# Nanobody changes against an SRPBCC domain-containing protein: reading the predictions

The target is an SRPBCC domain-containing protein from Bacillota.

Target sequence: MKNMEFSIEIHASKDKVWATLWDDATFRDWASLIDEGTYMKGIMTEGNEIQFLSSLNGYGVTSLIAKLSPNEYVLFRHNADTKESGQQEREKEWTGGTESYSLSEKNGVTTLIVKIDVPQEQEETFRIRIPEALERIKTLAEK

Starting nanobody, numbered sequentially along the chain: QVQLQESGGGLVQPGGSLRLSCAASGTISLYQPMGWYRQAPGKERELVASIRGFGGKDYAESVEGRFTISRDNVKNTLYLQMNSLKPEDTAMYYCRDESDSSWGQGTQVTVSS

Structure prediction before any mutation:
Amino acid sequence: MKNMEFSIEIHASKDKVWATLWDDATFRDWASLIDEGTYMKGIMTEGNEIQFLSSLNGYGVTSLIAKLSPNEYVLFRHNADTKESGQQEREKEWTGGTESYSLSEKNGVTTLIVKIDVPQEQEETFRIRIPEALERIKTLAEK
Amino acid sequence: QVQLQESGGGLVQPGGSLRLSCAASGTISLYQPMGWYRQAPGKERELVASIRGFGGKDYAESVEGRFTISRDNVKNTLYLQMNSLKPEDTAMYYCRDESDSSWGQGTQVTVSS
């Protein structure tokens, strides 16, 4: 696993940025720049499992919401791959990778920090795509 | 539909190495299951290696420890690194997109002294 960190400053309140991140329509918009057709299924409550899925092929990941402070912080732990039709597969080699989103606001400007553990072979993909998704989040939130 | 094109096959001596590539014509999803298969003359096509999710990998017993499957989603390419090649590895190797059962055209690997 490679640990990666990204940040962006967004001229919008942290409440607006949080809504842009996790509301269904805007999530589908910016997340598709990382993996086409990505959507989220489940309820975002600490201790719940949720799924990140591709609308194109039905595959994705099942993740635990390990920590949640609304409008400020969420920590996902990726526990399993998800099969087509929503069936869950156990992923033995990729247990415990994490992904977190942190928001802090000062003078009407929100700093978003994304920390993500990725397999080594996906490092280049994420290095290219995450900054593009962050710029899209900024555009959506600043409307 | 993604179109798949294999390359990197050839003639190699026993104990040698080859790296196969499978180029996709479109975007490969990060979670898309894909695999390498092979078919020797007179035999059925058999699974060699598969990859799904962020790194779930499975190998045929006959190649485990010698072959490594990987993918590069920036280049939309699936790879098979084949080390310590044996004559019984001689076959046509095929790339497959397991999500929609698409196949490539194949690349020949021949291992002989």

The structures and the rankings below all come from a structure prediction model; no assay has measured any of this binding.

## 1. L30→I/Y31→F/F54→L/S99→Y

This trial makes four changes across three loops. In CDR1, L30 lies against target D35 and F126, and its backbone hydrogen-bonds to D35, while Y31 covers target Y59, G60 and V61. In CDR2, F54 rests on target P119 and F126. In CDR3, S99 sits against target Y59.

The set is strongly disfavored by the calculation, so the template stays as it is. The model settles on no reliable placement for the new side chains, so there are no new contacts to compare. One plausible factor is the larger S99→Y side chain crowding the surface around target Y59, but the four changes are not separated here.

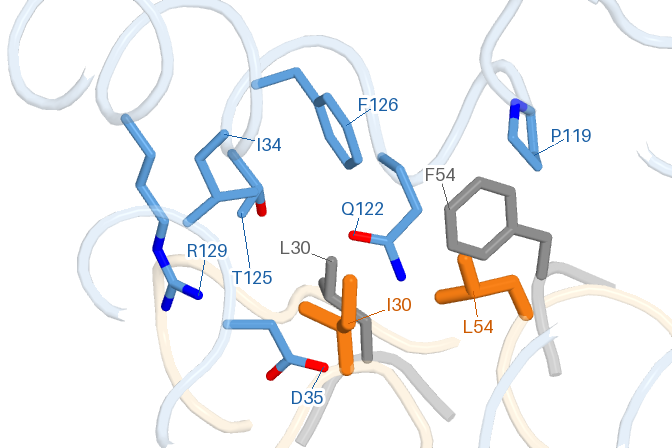
Close-up of L30→I and F54→L laid onto the earlier design's pose, with the old side chains in gray, the new ones in orange and target residues I34, D35, P119, Q122, T125, F126 and R129 in blue. Dashes in these pictures mark polar contacts in a single prediction; only those that persist from model to model count as bonds in the text.

## 2. G56→Y

G56 is in CDR2 and has no side chain beyond a hydrogen. It only grazes target E91 and E93. The change puts a large aromatic ring with a hydroxyl group at that spot.

The calculation sees practically no difference, and the template is kept. Y56 makes only slight contact with target D81 in place of the two glutamates. A big side chain that finds no substantial partner would be expected to add little, which fits the flat result.

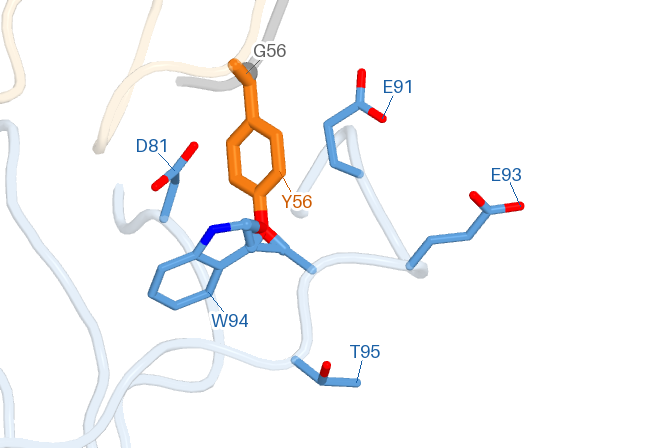
Close-up of G56→Y with target residues D81, E91, E93, W94 and T95.

## 3. R52→N

R52, also in CDR2, lightly touches target D81 and E89, both acidic. Asparagine is shorter and polar but carries no charge.

The variant ranks far lower, and R52 stays in the template. No trustworthy position emerges for N52. The likely loss is the positive charge near two acids, though such light contacts do not by themselves account for so large a drop.

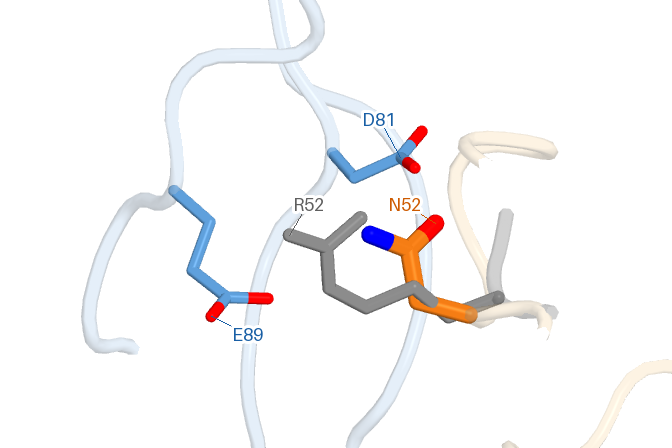
Close-up of R52→N laid onto the earlier design's pose, with target residues D81 and E89.

## 4. R52→Y

The same arginine, with the same light touches on target D81 and E89, now becomes tyrosine. This keeps a long side chain but swaps the charge for an aromatic ring.

This too is disfavored, by a plain margin rather than a large one, and the template does not change. The pose of Y52 is too uncertain to read contacts from. Loss of the positive charge is again a reasonable inference; why tyrosine falls less far than asparagine is not something the contacts reveal.

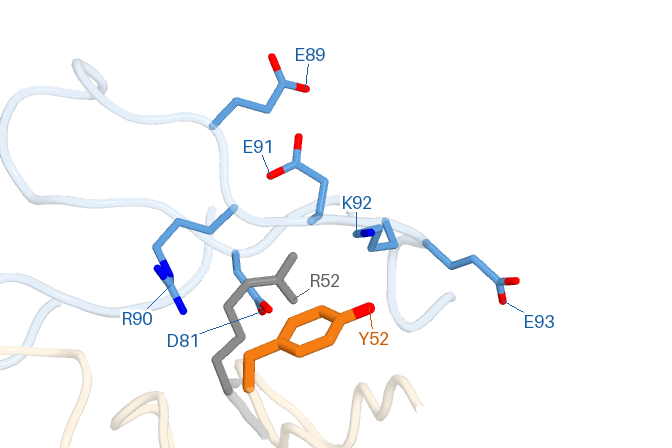
Close-up of R52→Y with target residues D81, E89, R90, E91, K92 and E93.

## 5. L30→K/Y31→W/K57→Y/S99→P

L30 and Y31 hold the CDR1 contacts described in the first trial, and S99 rests on target Y59. K57, in CDR2, forms a salt bridge with target E121, and its backbone hydrogen-bonds to target E93. All four residues change together.

The combination ranks far lower and is dropped. None of the four replacements has a dependable modelled position. L30→K places a charge where a greasy side chain had met the ring of target F126, which may contribute, but the trial cannot divide the blame.

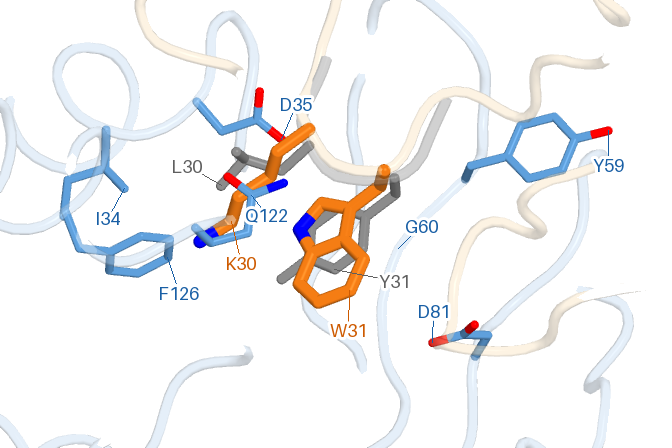
Close-up of L30→K and Y31→W laid onto the earlier design's pose, with target residues I34, D35, Y59, G60, D81, Q122 and F126.

## 6. G53→E

G53 is a CDR2 glycine that just reaches target D81. Glutamate adds both length and a negative charge.

The calculation marks this down heavily, and G53 remains. The model gives no firm pose for E53. Like charges repel, so a glutamate next to target D81 is a likely problem, and this is a single change, so the drop belongs to it alone.

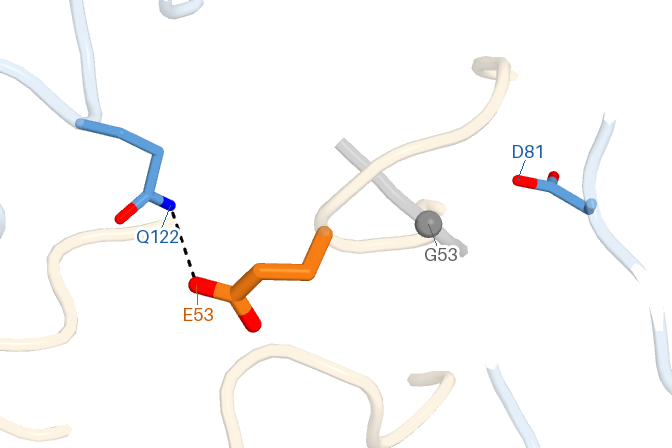
Close-up of G53→E with target residues D81 and Q122.

## 7. L30→I/Y31→F/R52→S/K57→T

Two of these changes, L30→I and Y31→F, appeared together in the first trial. The other two are in CDR2: R52, lightly touching target D81 and E89, and K57, with its salt bridge to target E121 and backbone hydrogen bond to target E93.

The result is a large fall in rank, and the template is unchanged. No new contacts can be read with confidence. The set removes two positive charges from a surface rich in acids, which probably hurts, but the CDR1 changes may matter as well.

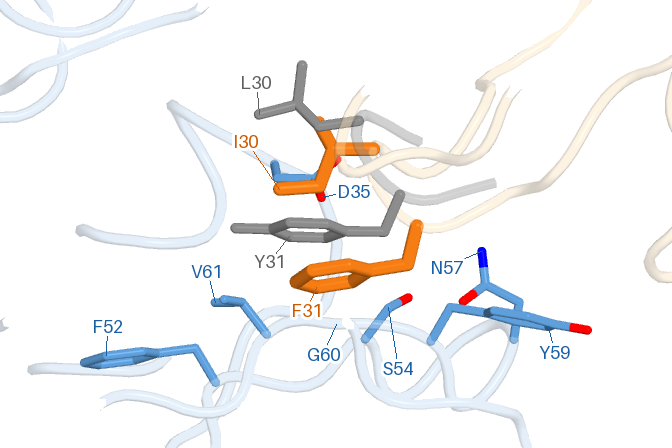
Close-up of L30→I and Y31→F laid onto the earlier design's pose, with target residues D35, F52, S54, N57, Y59, G60 and V61.

## 8. R52→S

Here R52→S is tried alone. The arginine's light touches on target D81 and E89 give way to a small, neutral, polar side chain.

It ranks lower, plainly but not drastically, so R52 is retained. S52 has no settled pose. Asparagine, tyrosine and serine differ widely in size and shape, yet all lose ground in this template; the missing positive charge is what they share.

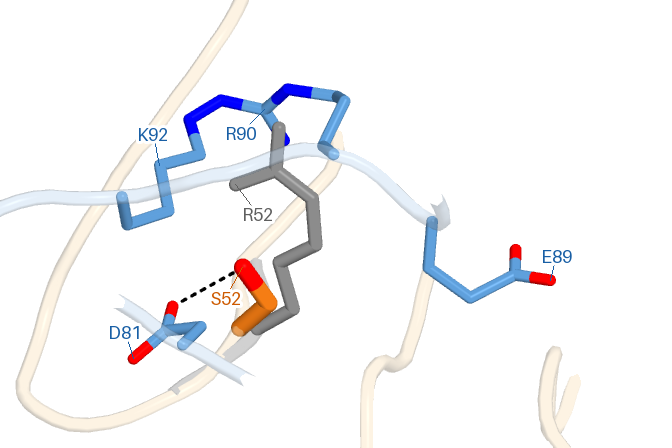
Close-up of R52→S with target residues D81, E89, R90 and K92.

## 9. S29→R

S29, in CDR1, makes slight contact with target D35, S54 and N57. Arginine is far larger and positively charged.

The calculation strongly disfavors it, and S29 stays. R29 is not placed reliably. A positive charge near target D35 might have looked attractive, so the more likely obstacle is bulk.

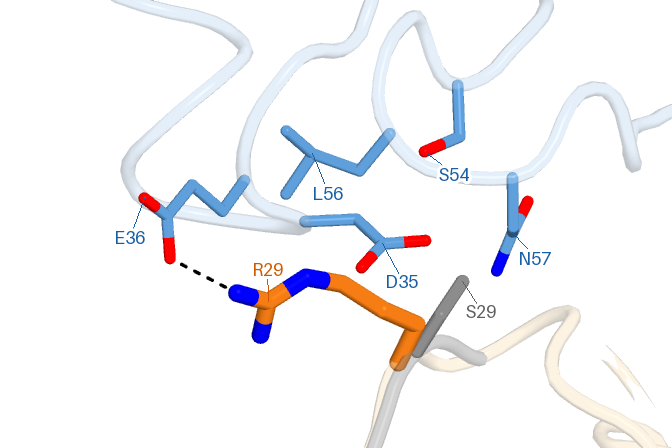
Close-up of S29→R with target residues D35, E36, S54, L56 and N57.

## 10. T27→V/Y31→S/P33→R/G56→R

Three changes fall in CDR1. T27 lightly touches target E36, Y31 covers target Y59, G60 and V61, and P33 rests on target Y59. The fourth is G56 in CDR2, which grazes target E91 and E93.

The set ranks far lower, and nothing is carried forward. The model offers no reliable pose for any of the four. Y31→S gives up a broad aromatic surface that had faced target Y59, a likely cost, although its share cannot be isolated.

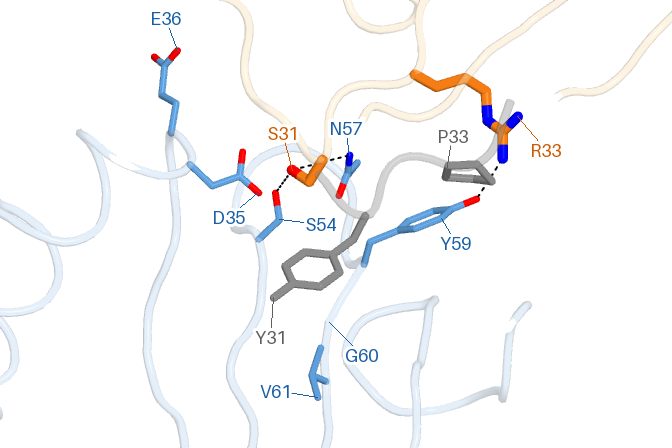
Close-up of Y31→S and P33→R with target residues D35, E36, S54, N57, Y59, G60 and V61.

## 11. S29→H/R52→M/F54→Y/G56→L

S29 and R52 have the light contacts already described. F54 lies against target P119 and F126, and G56 grazes target E91 and E93. All four change at once, three of them in CDR2.

This ranks lower by a plain margin, and the template holds. The new side chains have no confident positions. R52→M again removes the positive charge near target D81 and E89, which could contribute; F54→Y and the others remain untested by themselves.

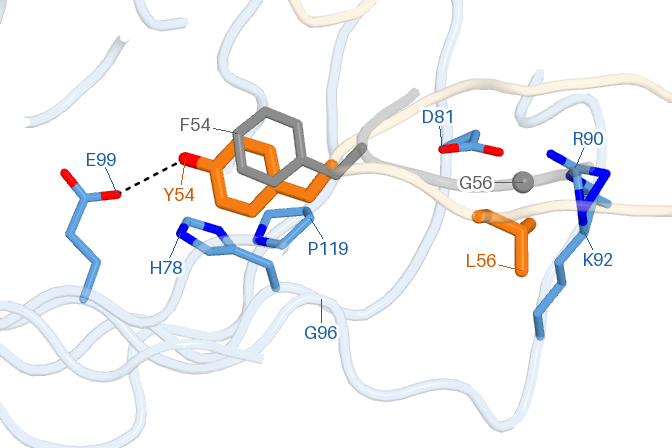
Close-up of F54→Y and G56→L with target residues H78, D81, R90, K92, G96, E99 and P119.

## 12. K57→Y

K57 carries the salt bridge to target E121 and a backbone hydrogen bond to target E93. Tyrosine cannot form the salt bridge, but its hydroxyl can still hydrogen-bond.

The two designs rank about level, so K57 stays. Y57 hydrogen-bonds to target E121, while the backbone bond to target E93 is gone. Binder R52 now lies against target R90, bringing like charges close. Keeping a polar link to target E121 probably offsets much of what is lost.

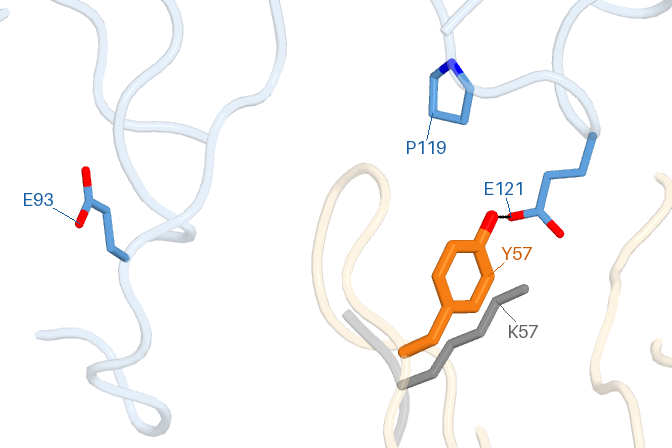
Close-up of K57→Y with target residues E93, P119 and E121.

## 13. S29→Y

S29 still makes only slight contact with target D35, S54 and N57. This time it becomes tyrosine, large and aromatic but uncharged.

The change is disfavored, clearly though less severely than arginine was, and S29 remains. The position of Y29 is unresolved. Since charged and uncharged large side chains both lose here, size is the simpler explanation.

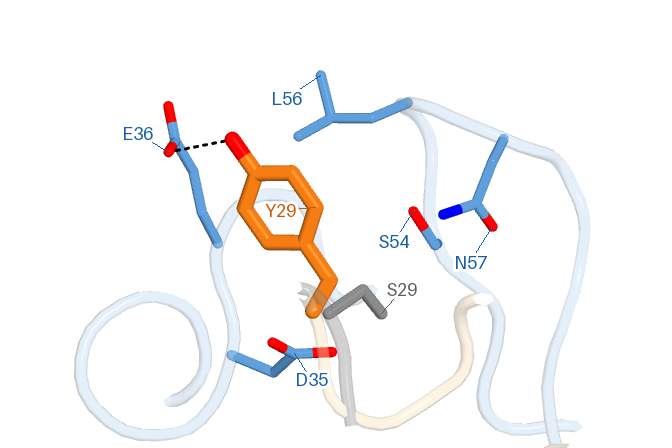
Close-up of S29→Y with target residues D35, E36, S54, L56 and N57.

## 14. G55→S

G55, in CDR2, grazes target E91 and E93. Serine adds one small, polar side chain.

The calculation favors this by a large margin, and G55→S enters the template. S55 lightly touches target D81, E91 and W94, while neighboring F54 now also rests on target Q122. A small polar group suits this polar surface, but such modest contacts do not fully explain the size of the gain.

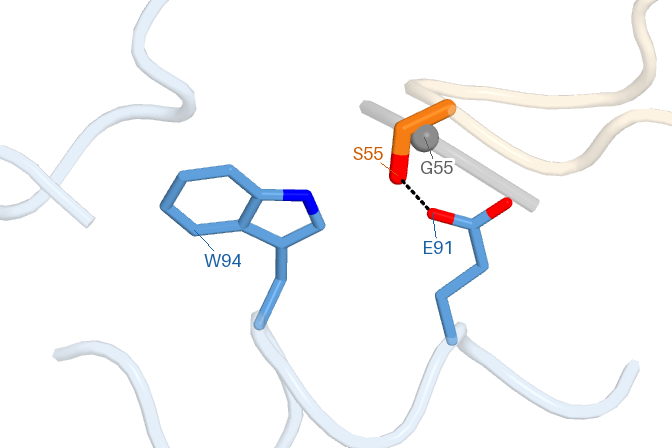
Close-up of G55→S with target residues E91 and W94.

## 15. S29→T/Y31→K/Q32→L/F54→Y

In the updated template, S29 hydrogen-bonds to target N57, and Y31 covers target Y59, G60, V61 and D81. Q32 lightly touches target N57. F54 lies against target P119, Q122 and F126, with a backbone hydrogen bond to target D81. All four change.

The set ranks far lower and is discarded. No replacement is modelled with confidence. Y31→K loses the aromatic ring facing target Y59, a probable cost, but three other changes accompany it.

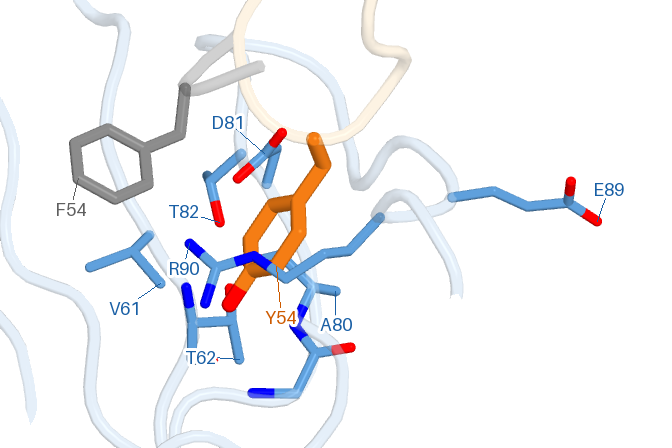
Close-up of F54→Y laid onto the earlier design's pose, with target residues V61, T62, N79, A80, D81, T82, E89 and R90.

## 16. S29→G

S29 and its hydrogen bond to target N57 are the subject again. Glycine removes the side chain altogether, and with it that bond.

Even so, the variant ranks higher, and S29→G joins the template. G29 makes slight contact with target D35 and N57. Elsewhere, F54 gains contact with target W94, and V74 in the framework loses contact with target E124. Relief of crowding is a possible reason, but the contacts do not settle it.

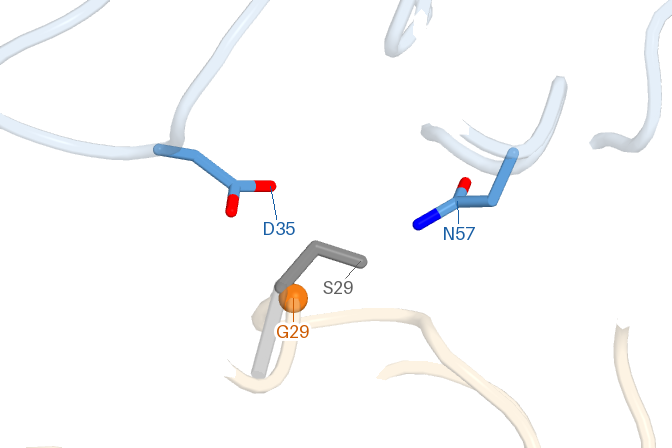
Close-up of S29→G with target residues D35 and N57.

## 17. R52→T/F54→M/D58→S/S101→G

In this template R52, D58 and S101 have no steady target contact. F54 lies against target W94, P119, Q122 and F126, and its backbone hydrogen-bonds to target D81. Three changes are in CDR2 and one, S101→G, is in CDR3.

The combination is favored by a plain margin and becomes the template. M54 keeps target P119, Q122 and F126 but loses target W94 and the backbone bond. T52 lightly touches target D81 and E89; S58 and G101 touch nothing steadily. V74 regains target E124, while T27 loses its contact and hydrogen bond with target E36. D58→S removes a negative charge facing a largely acidic region, which may help, but no single change can be credited.

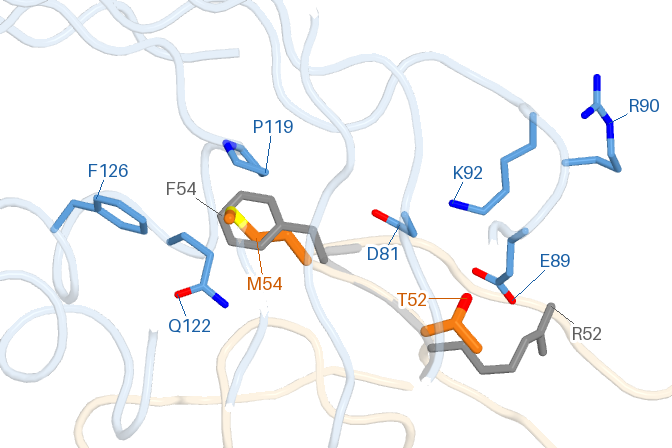
Close-up of R52→T and F54→M with target residues D81, E89, R90, K92, P119, Q122 and F126.

## 18. G29→S

This puts serine back at position 29, where glycine lightly touches target D35 and N57.

The reversal ranks lower, so G29 stays. S29 recovers its hydrogen bond to target N57, T27 recovers its contact and hydrogen bond with target E36, and the G53 backbone bonds to target D81. V74 loses target E124. The added hydrogen bonds do not explain a lower rank; glycine's preference may reflect its small size, as before.

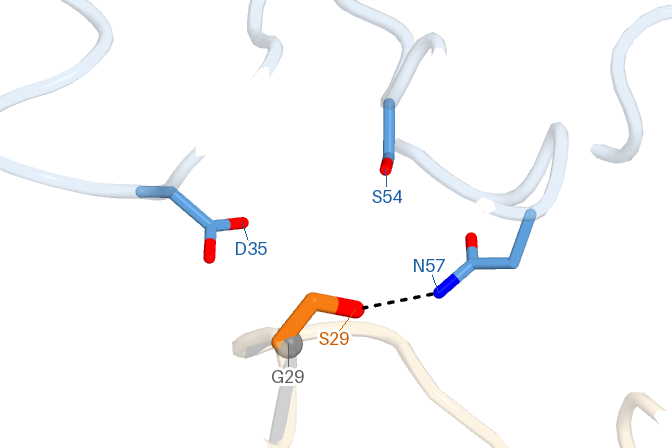
Close-up of G29→S with target residues D35, S54 and N57.

## The best design

The design from trial 17 is the overall best, and it ranks far higher than the starting nanobody. It carries S29→G, R52→T, F54→M, G55→S, D58→S and S101→G.

Final nanobody: QVQLQESGGGLVQPGGSLRLSCAASGTIGLYQPMGWYRQAPGKERELVASITGMSGKSYAESVEGRFTISRDNVKNTLYLQMNSLKPEDTAMYYCRDESDGSWGQGTQVTVSS

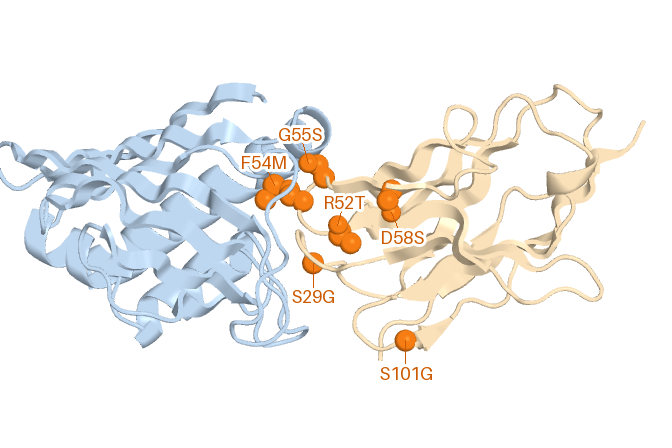
The whole final complex, with the target in pale blue, the binder in pale orange and the side chains that differ from the start as orange spheres.

## What this target wants from a binder

The predictions favor a greasy patch backed by a few polar anchors. L30 and position 54 meet target F126, with position 54 also covering P119 and Q122. Both phenylalanine and methionine work there in the model, though methionine arrived with other changes. Y31, P33 and S99 gather around target Y59. Replacing Y31 always coincided with a lower rank, but never alone, so keeping its aromatic ring is advice with some doubt attached.

Position 57 needs a side chain that can reach target E121: lysine through a salt bridge, or tyrosine through a hydrogen bond, at about equal rank. In the framework, N73 bonds to target Q122 and R129, and V74 covers T125 and I128. Neither was varied, so their value is inferred from contacts alone.

Small residues are favored at 29 and 55: glycine at 29, where large side chains lose, and serine at 55. Position 56 tolerates tyrosine without gaining from it. Position 52 depends on context: arginine beats asparagine, serine and tyrosine in the starting template, yet threonine is accepted later as part of a group. The clearest thing to avoid is a negative charge at position 53, close to target D81.